User: The target is a DUF6673 family protein from Filifactor alocis.

Target sequence: MAQFKRRNNVLDLDFDGVLFTVDPTKKEFLNAVNNFRKKAVEMQDLSDSEDFAKSFESALKGLVGCIDEMLGENAAKKIFGDSEINLFDCLDVIEYVMNSLQEFNAEKSKKYNIARVAR

Starting nanobody, numbered sequentially along its chain: QVQLQESGGGLVQAGGSLRLSCAASGSTKLIYETDWDRQAPGKQRELVATITKDGGTNYADSVKGRFTISRDNAKNTVYLQMNSLKPEDTAVYYCNANIKLGRIPLDGYWGQGTQVTVSS

The predicted pose of the binder on its target:
Amino acid sequence: MAQFKRRNNVLDLDFDGVLFTVDPTKKEFLNAVNNFRKKAVEMQDLSDSEDFAKSFESALKGLVGCIDEMLGENAAKKIFGDSEINLFDCLDVIEYVMNSLQEFNAEKSKKYNIARVAR
Amino acid sequence: QVQLQESGGGLVQAGGSLRLSCAASGSTKLIYETDWDRQAPGKQRELVATITKDGGTNYADSVKGRFTISRDNAKNTVYLQMNSLKPEDTAVYYCNANIKLGRIPLDGYWGQGTQVTVSS
């Protein structure tokens, strides 16, 4: 007989054994993703200016903030431990999260036969 | 932000040609891929053609050999040359710019669309 079972609406993320579970439908996560998108545009503008070196530490701090907003308080610390955190490692973490989100959204669109729309 | 403006639509007889333009402004360096989609009345939006930053192109089977997507980097404009038009090509055509930071997918932006009507 059919039973009601709630959907598994989570991203299960694994950073070399450091595990996170995130509900990508929650407002807090969606806001964090949007804040990262804004930061990405800002970073591209800075890379086009001669002041990029001065902005490097600000960009790093911002990306650490994005990771923590997406994955929870101290997430970057948990992922990187005592290692020095660098800009490219932060981008790699965020790339993994954003690709996982993209796969999640694509699977939901396929499952519900949702028409192609602005992403 | 990226803003897209489509133009070049209109009414044309079957067998005719049109060239659509999608002019991009704003943070255009982030654009990795530009697509043309179309939506006919009562139908779902469908992908027609793509062009990537590296110049790779792809086409829906229904338009292969008739439509050509191209880009003018100096003008930040993507074109869709539509030849041998059929009444079935009648739709609102939308351009869509997908942006990435490096390998990180970010967002997509749509224009307002331009109407193409192909009469028998």
């Amino acid at each position: 007989m059919a039973q009601f079972k709630r959907r598994n609406n989570v991203l299960d993320l694994d950073f070399d054994g450091v595990l996170f579970t995130v509900d990508p439908t929650k407002k807090e996560f969606l806001n964090a993703v949007n804040n990262f998108r804004k930061k990405a545009v800002e970073m591209q503008d800075l890379s086009d200016s001669e002041d990029f070196a001065k902005s490097f530490e600000s960009a790093l701090k911002g990306l650490v903030g994005c990771i923590d907003e997406m994955l929870g308080e101290n997430a970057a610390k948990k992922i990187f431990g005592d290692s020095e955190i660098n800009l490219f490692d932060c981008l790699d973490v965020i790339e993994y999260v954003m690709n996982s989100l993209q796969e999640f959204n694509a699977e939901k669109s396929k499952k519900y036969n949702i028409a192609r729309v602005a992403r | 932000q990226v803003q897209l403006q489509e133009s070049g639509g209109g009414l044309v007889q079957a067998g005719g040609s049109l060239r659509l333009s999608c002019a991009a402004s704003g943070s255009t360096k982030l654009i990795y891929e530009t697509d043309w989609d179309r939506q006919a009345p009562g139908k779902q939006r469908e992908l027609v053609a793509t062009i990537t930053k590296d110049g790779g192109t792809n086409y829906a089977d229904s338009v292969k050999g008739r439509f050509t997507i191209s880009r003018d980097n100096a003008k930040n404009t993507v074109y869709l040359q539509m030849n041998s038009l059929k009444p079935e090509d009648t739709a609102v055509y939308y351009c869509n710019a997908n942006i990435k930071l490096g390998r990180i997918p970010l967002d997509g932006y749509w224009g307002q669309g331009t109407q193409v009507t192909v009469s028998s």

Advisor: All structures and binding effects discussed here are computed, and none has been measured.

User: The first candidate is Asp107Gln in the binder's CDR3, where the aspartate lies against the target's Arg37. What happens?

Advisor: Computed binding goes up, and this candidate becomes the baseline. Gln107 rests against the same arginine, so the contacts offer no clear explanation. The aspartate made no salt bridge there, and a neutral amide may simply be easier to shield from water than a charge.

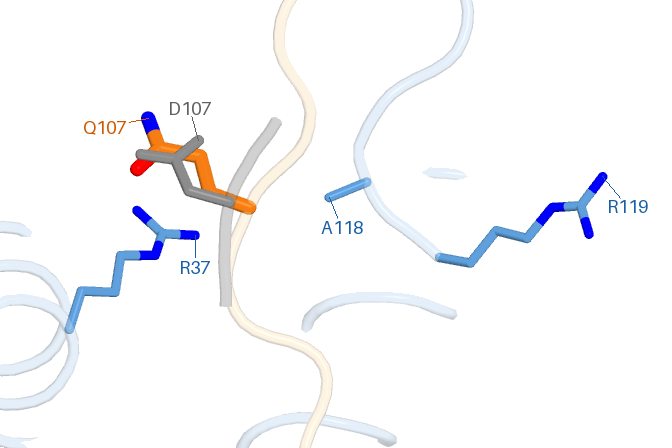
Asp107Gln near the target's Arg37, Ala118 and Arg119, with the old side chain gray, the new one orange and target residues blue. The close-ups each come from a single predicted structure, whose polar contacts are dashed; a bond that most other predictions lack is treated as absent in the text.

User: How about Ile104Val, also in CDR3? The isoleucine sits against the target's Phe36, Leu91, Glu95 and Met98.

Advisor: Predicted binding is about the same, so the baseline keeps isoleucine. Valine holds those contacts and also meets the target's Ile94, while the binder's Pro105 loses touch with the target's Gln102. In this setting, the largely hydrophobic patch seems to accept a branched side chain one carbon smaller.

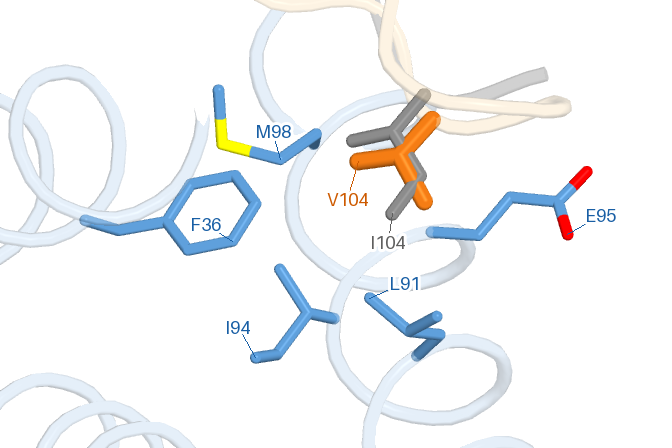
Ile104Val beside the target's Phe36, Leu91, Ile94, Glu95 and Met98.

User: What does the CDR3 pair Asn98Glu/Leu101Tyr do? Asn98 only grazes the target's Ala118 and Arg119, and Leu101 lies on its Ala40.

Advisor: The pair is predicted to boost binding, and both mutations enter the baseline. Glu98 rests against the target's Arg119 and hydrogen-bonds to its backbone. Tyr101 keeps Ala40 and extends to the target's Met43, Gln44 and Leu91, covering more helical surface with its ring. Either could help, and since they arrive together, neither can be given the credit.

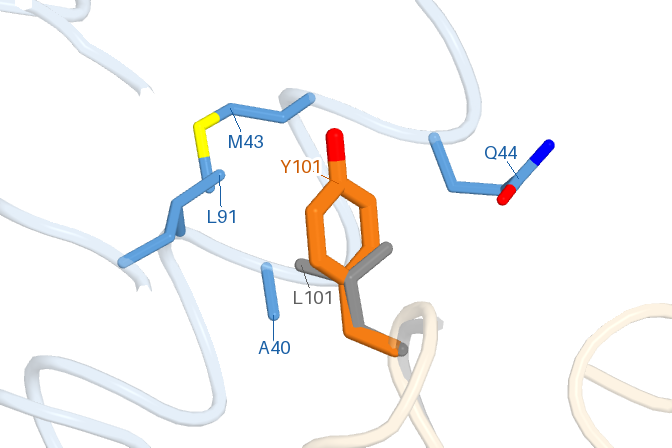
Leu101Tyr with the target's Ala40, Met43, Gln44 and Leu91.

User: And Tyr101Phe, which removes the hydroxyl from the ring lying on the target's Ala40, Met43, Gln44 and Leu91?

Advisor: There is no real change in computed binding, and tyrosine stays. Phenylalanine covers the same target residues, which suggests that the ring does the work here and the hydroxyl adds little.

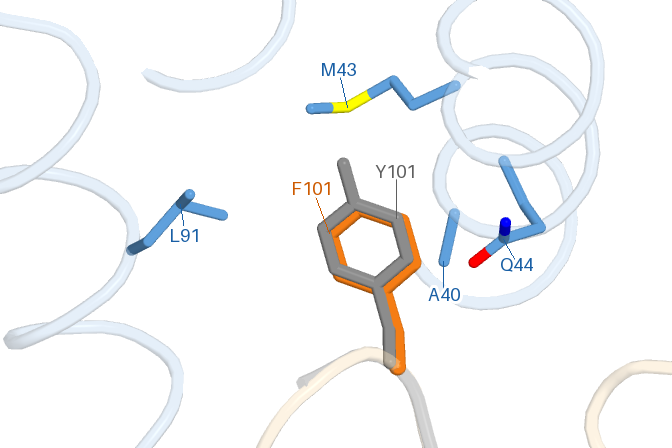
Tyr101Phe next to the target's Ala40, Met43, Gln44 and Leu91.

User: In CDR1, Lys29 forms a salt bridge with the target's Asp48. What comes of Lys29Asn?

Advisor: It brings a predicted loss, so lysine is retained. Asparagine only brushes the target's Gln44, Asp45 and Asp48. Being shorter and uncharged, it cannot replace the salt bridge, and this acidic stretch probably prefers a long, positive partner.

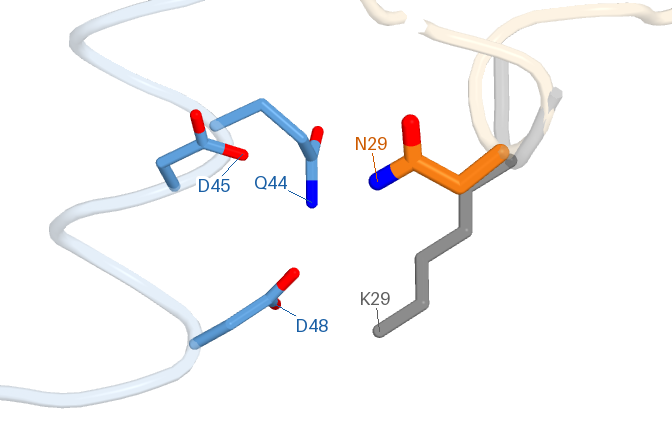
Lys29Asn near the target's Gln44, Asp45 and Asp48.

User: Take Tyr32Leu/Pro105Asp. Tyr32 in CDR1 has a glancing contact with the target's Arg119, and Pro105 in CDR3 sits on its Met98, Asn99 and Gln102.

Advisor: Computed binding goes down sharply, and neither mutation is kept. The complex has no reliable predicted arrangement, so there are no new contacts to read. Trading a rigid proline for a charge beside methionine could disturb both loop shape and packing, but losing Tyr32 could also be responsible.

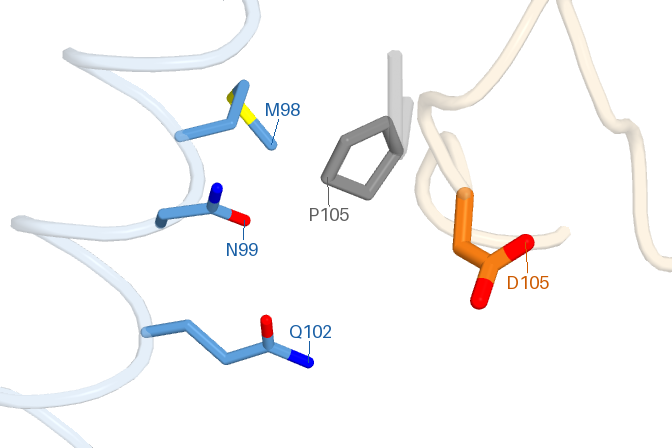
Pro105Asp with the target's Met98, Asn99 and Gln102.

User: What does Ile104Val do now that the baseline has Glu98 and Tyr101? The isoleucine still touches the target's Phe36, Leu91, Glu95 and Met98.

Advisor: This time it is predicted to diminish binding, and isoleucine remains. Valine picks up the target's Ile94 but lets go of Leu91, and a new hydrogen bond from the binder's Asn96 to the target's Arg119 does not make up the difference. Valine kept Leu91 when it was tolerated earlier, so reaching that residue may matter. The same mutation can fare differently once its neighbors change.

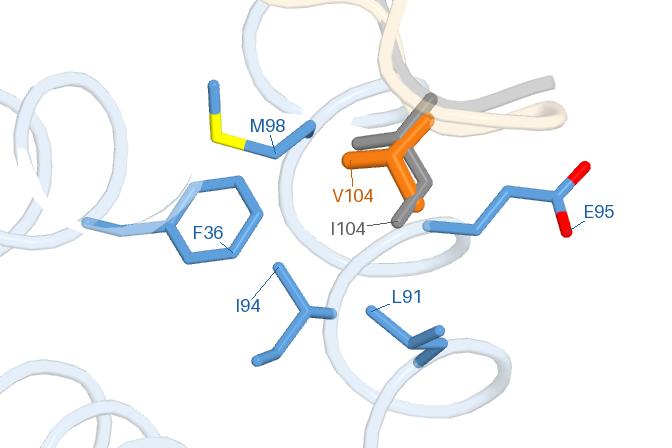
Ile104Val among the target's Phe36, Leu91, Ile94, Glu95 and Met98.

User: Leu30 in CDR1 nestles against the target's Val41 and Gln44. How does Leu30Phe fare?

Advisor: The predicted loss is large, and the baseline keeps leucine. No dependable binding pose emerges. Both residues are hydrophobic, so shape is the likely issue: a broad, rigid ring may not fit where leucine meets the helix.

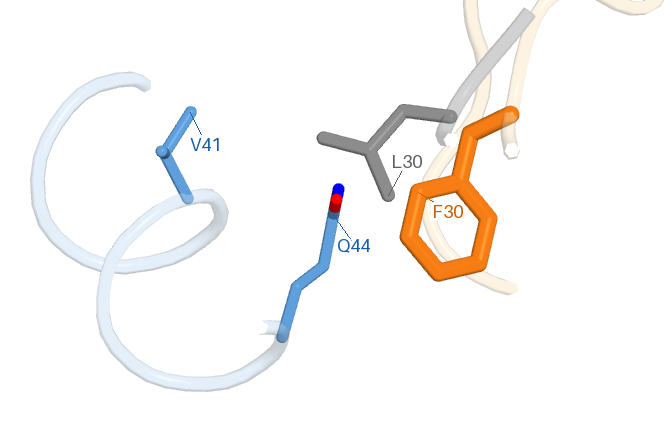
Leu30Phe beside the target's Val41 and Gln44.

User: What about Leu106Tyr in CDR3? The leucine contacts the target's Phe36 and Ala40, and its backbone hydrogen-bonds to the target's Arg37.

Advisor: Computed binding falls steeply, so the mutation is dropped. The model cannot place this nanobody on the target with confidence. Leucine may occupy a snug nonpolar space, where a tyrosine would push the loop away and disturb the backbone hydrogen bond too.

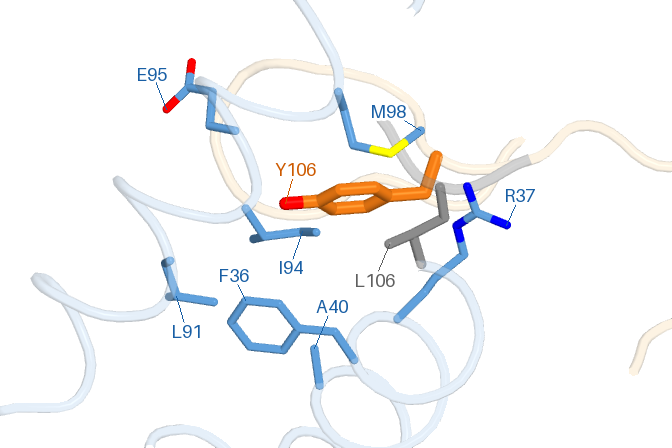
Leu106Tyr with the target's Phe36, Arg37, Ala40, Leu91, Ile94, Glu95 and Met98.

User: Gly108 in CDR3 makes only faint contact with the target's Ala118. What is the effect of Gly108Val?

Advisor: A predicted gain, and Val108 joins the baseline. The valine itself just skims the target's Arg119, while the binder's Glu98 gains a hydrogen bond to the target's Gln102 and stops packing against Arg119. The benefit may be indirect, since replacing a flexible glycine with a branched residue can restrict the loop and reposition nearby side chains.

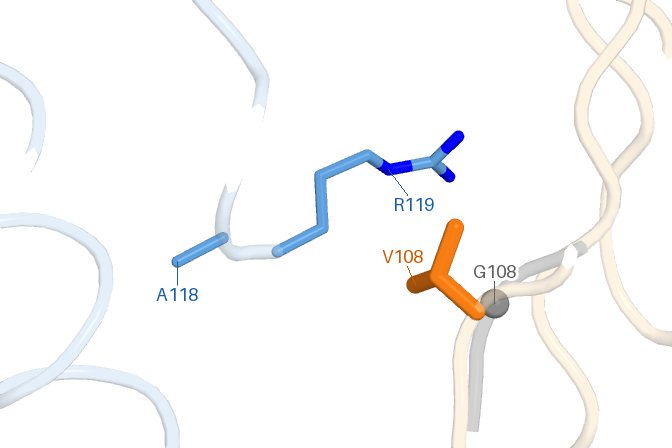
Gly108Val near the target's Ala118 and Arg119.

User: And Thr57Ile in CDR2, where the threonine has no consistent contact with the target?

Advisor: Computed binding holds level, and the baseline is unchanged. Isoleucine does not engage the target either, so its extra hydrophobic surface presumably has nothing there to cover.

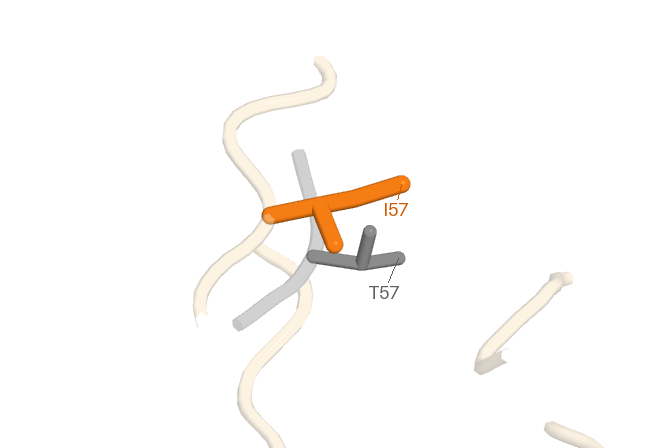
Thr57Ile, with no target residue close enough to draw.

User: Thr28 in CDR1 also lacks a regular partner on the target. What does Thr28Val do?

Advisor: It makes no appreciable difference to predicted binding, so threonine stays. Valine swaps a hydroxyl for a methyl group within much the same shape, and it likewise stays out of the interface.

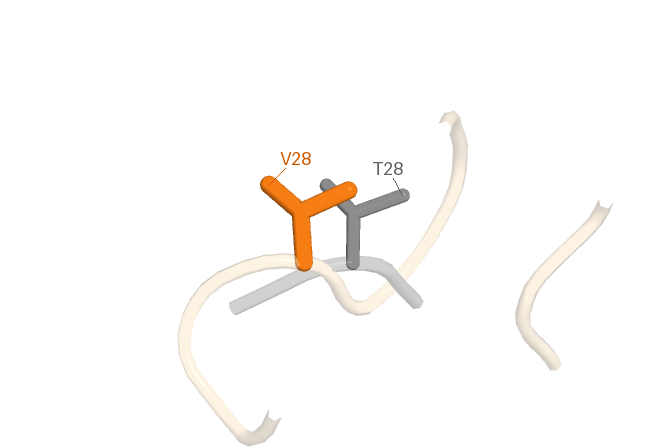
Thr28Val, with no target residue near enough to be shown.

User: How does Leu106Lys turn out? The leucine still lies on the target's Phe36 and Ala40, with its backbone bonded to Arg37.

Advisor: It is predicted to diminish binding greatly and is not adopted. The pose becomes too uncertain to describe. Lysine would bring a positive charge into a nonpolar spot beside the target's Arg37. Together with the tyrosine result, this suggests the site needs both a compact shape and a hydrophobic side chain.

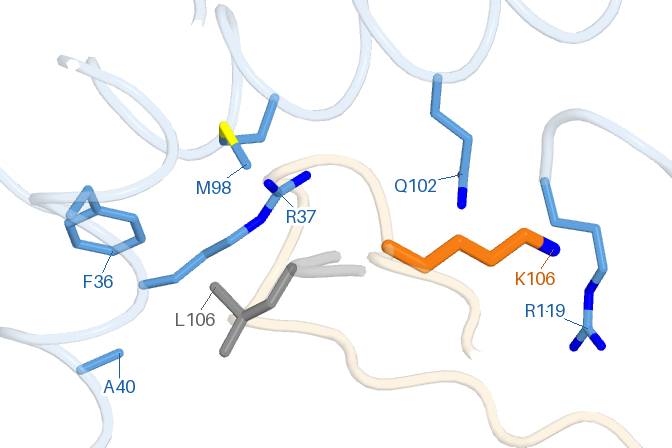
Leu106Lys laid onto the baseline's pose, with the target's Phe36, Arg37, Ala40, Met98, Gln102 and Arg119.

User: Glu33 in CDR1 makes a salt bridge with the target's Arg119. What happens with the charge reversal Glu33Arg?

Advisor: Predicted binding is essentially unchanged, and glutamate is retained. Arg33 puts a positive charge close to the target's Arg119, so the contacts do not explain the lack of a penalty. That arginine is the last residue of the target chain shown and may be mobile enough to adjust. A salt bridge in a model does not always contribute much.

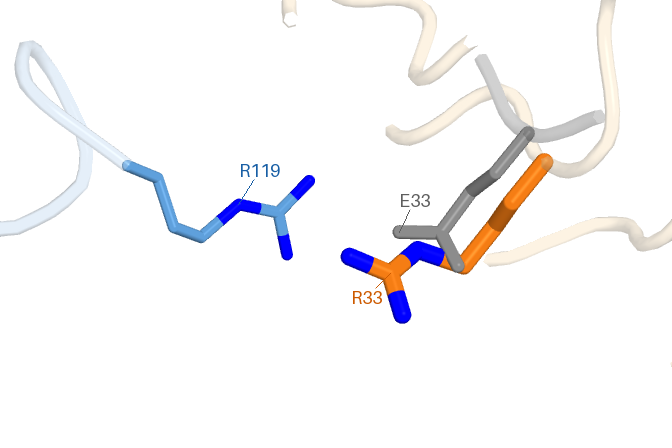
Glu33Arg next to the target's Arg119.

User: What about Ile99Leu in CDR3? The isoleucine has no persistent contact with the target.

Advisor: Computed binding goes up, making this the new baseline. Leu99 has no lasting target contact either, so the interface gives no direct reason. Moving the branch farther from the backbone might help CDR3 settle into its bound shape, but that is conjecture.

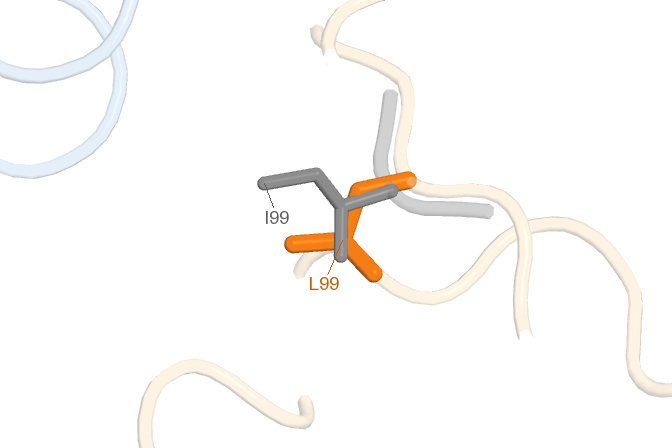
Ile99Leu, with no target residue within drawing range.

User: How does Tyr101Gln do, replacing the ring that covers the target's Ala40, Met43, Gln44 and Leu91?

Advisor: It gives a large predicted loss, and tyrosine stays. No trustworthy pose is found. Leucine, tyrosine and phenylalanine have all supported a modelled complex at this position, so a polar amide probably offers too little nonpolar surface for this patch.

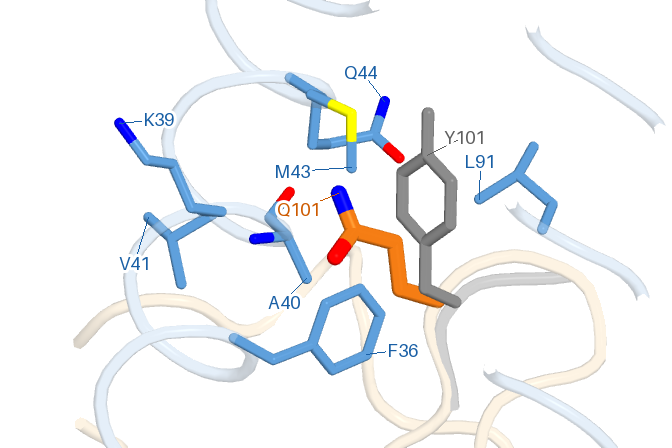
Tyr101Gln laid onto the baseline's pose, with the target's Phe36, Lys39, Ala40, Val41, Met43, Gln44 and Leu91.

User: And Tyr101Lys, at that same spot on the target's Ala40, Met43, Gln44 and Leu91?

Advisor: Computed binding again goes far down, leaving the baseline as it is. The placement of the nanobody is unresolved. Lysine has a hydrocarbon stem, but it is narrow and ends in a charge, likely a poor substitute for a ring on a mostly hydrophobic surface.

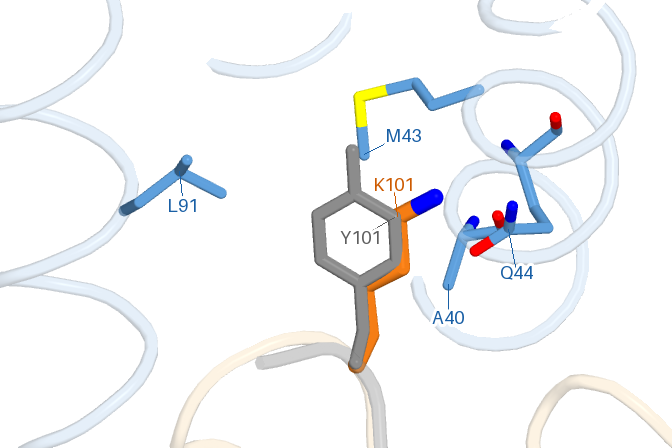
Tyr101Lys laid onto the baseline's pose, with the target's Ala40, Met43, Gln44 and Leu91.

User: What does Leu106Phe give? In this baseline, the leucine touches the target's Phe36, Arg37 and Ala40 and keeps its backbone hydrogen bond to Arg37.

Advisor: A steep predicted loss, so leucine remains. The model settles on no convincing complex. Phenylalanine has neither tyrosine's hydroxyl nor lysine's charge, so hydrophobicity alone appears insufficient, and the ring is probably too bulky or the wrong shape.

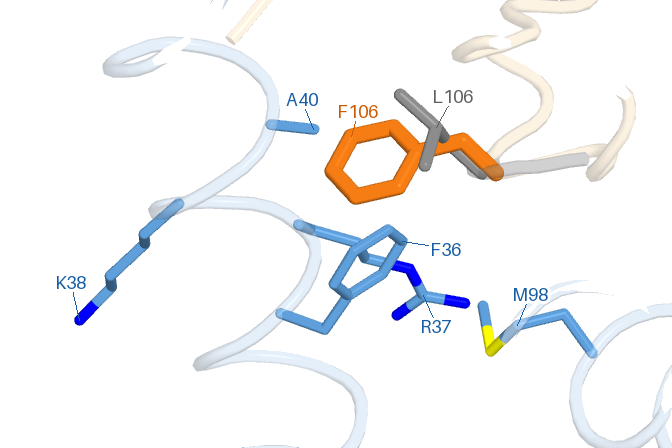
Leu106Phe laid onto the baseline's pose, with the target's Phe36, Arg37, Lys38, Ala40 and Met98.

User: Consider Pro105Ile/Leu106Arg. Pro105 rests on the target's Met98, Asn99 and Gln102, while Leu106 meets its Phe36, Arg37 and Ala40.

Advisor: This pair is predicted to diminish binding severely, and both mutations are set aside. There is no credible pose to inspect. A long, positive side chain at 106 could be enough, given the lysine result, but the proline changes too and the effects cannot be separated.

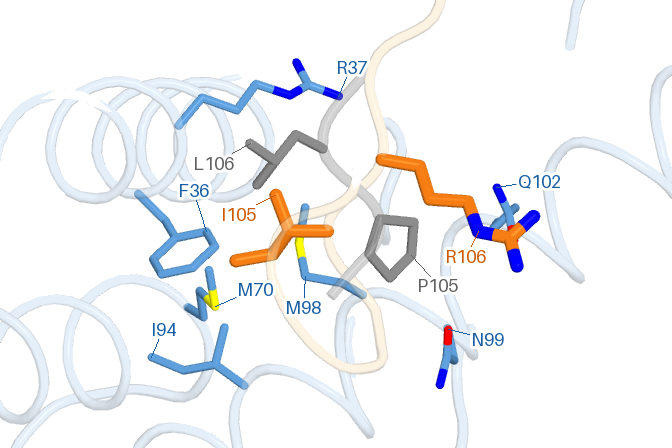
Pro105Ile/Leu106Arg laid onto the baseline's pose, with the target's Phe36, Arg37, Met70, Ile94, Met98, Asn99 and Gln102.

User: Which design is best overall?

Advisor: The baseline carrying Asn98Glu/Ile99Leu/Leu101Tyr/Asp107Gln/Gly108Val. Its predicted binding is far better than that of the starting nanobody, though its modelled interface is only moderately confident.

Final sequence: QVQLQESGGGLVQAGGSLRLSCAASGSTKLIYETDWDRQAPGKQRELVATITKDGGTNYADSVKGRFTISRDNAKNTVYLQMNSLKPEDTAVYYCNAELKYGRIPLQVYWGQGTQVTVSS

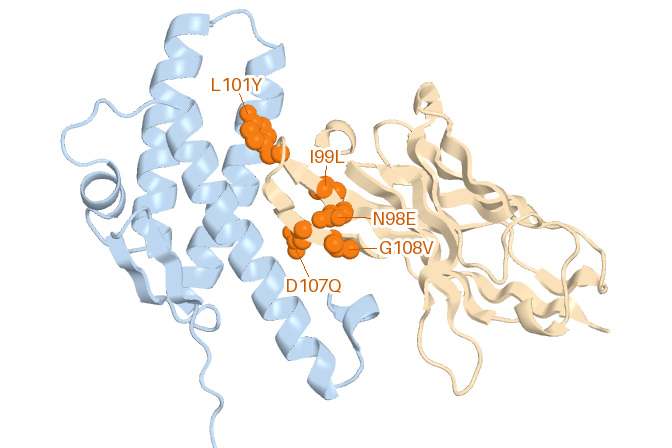
The whole final complex, with the target pale blue, the binder pale orange and side chains that differ from the start as orange spheres.

User: What does this target want from a binder?

Advisor: The predictions favor well-fitted hydrophobic side chains from CDR3 against the target's helices. Binder position 101 suits tyrosine or phenylalanine over the target's Ala40, Met43, Gln44 and Leu91. Position 104 favors isoleucine, which reaches the target's Phe36, Leu91, Ile94 and Met98, and position 106 favors leucine against its Phe36, Arg37 and Ala40. Pro105 looks worth keeping, although it is never changed alone. In CDR1, the preference is for Leu30 on the target's Val41 and Gln44, and Lys29 opposite its Asp48.

Charged contacts surround this core. The binder's Arg103 pairs with the target's Glu95, its Asp35 and Asp37 with the target's Arg116, and its Asp35 and Glu98 with the target's Arg119, though none of these is tested in isolation. The predictions also favor Leu99, Gln107 and Val108 in the binder, possibly for indirect reasons, and are indifferent to the swaps tried at 28, 33 and 57.

They argue against aromatic rings at binder positions 30 and 106, a positive charge at 106, glutamine or lysine at 101, shortening Ile104 in the later design, and giving up the charge of Lys29.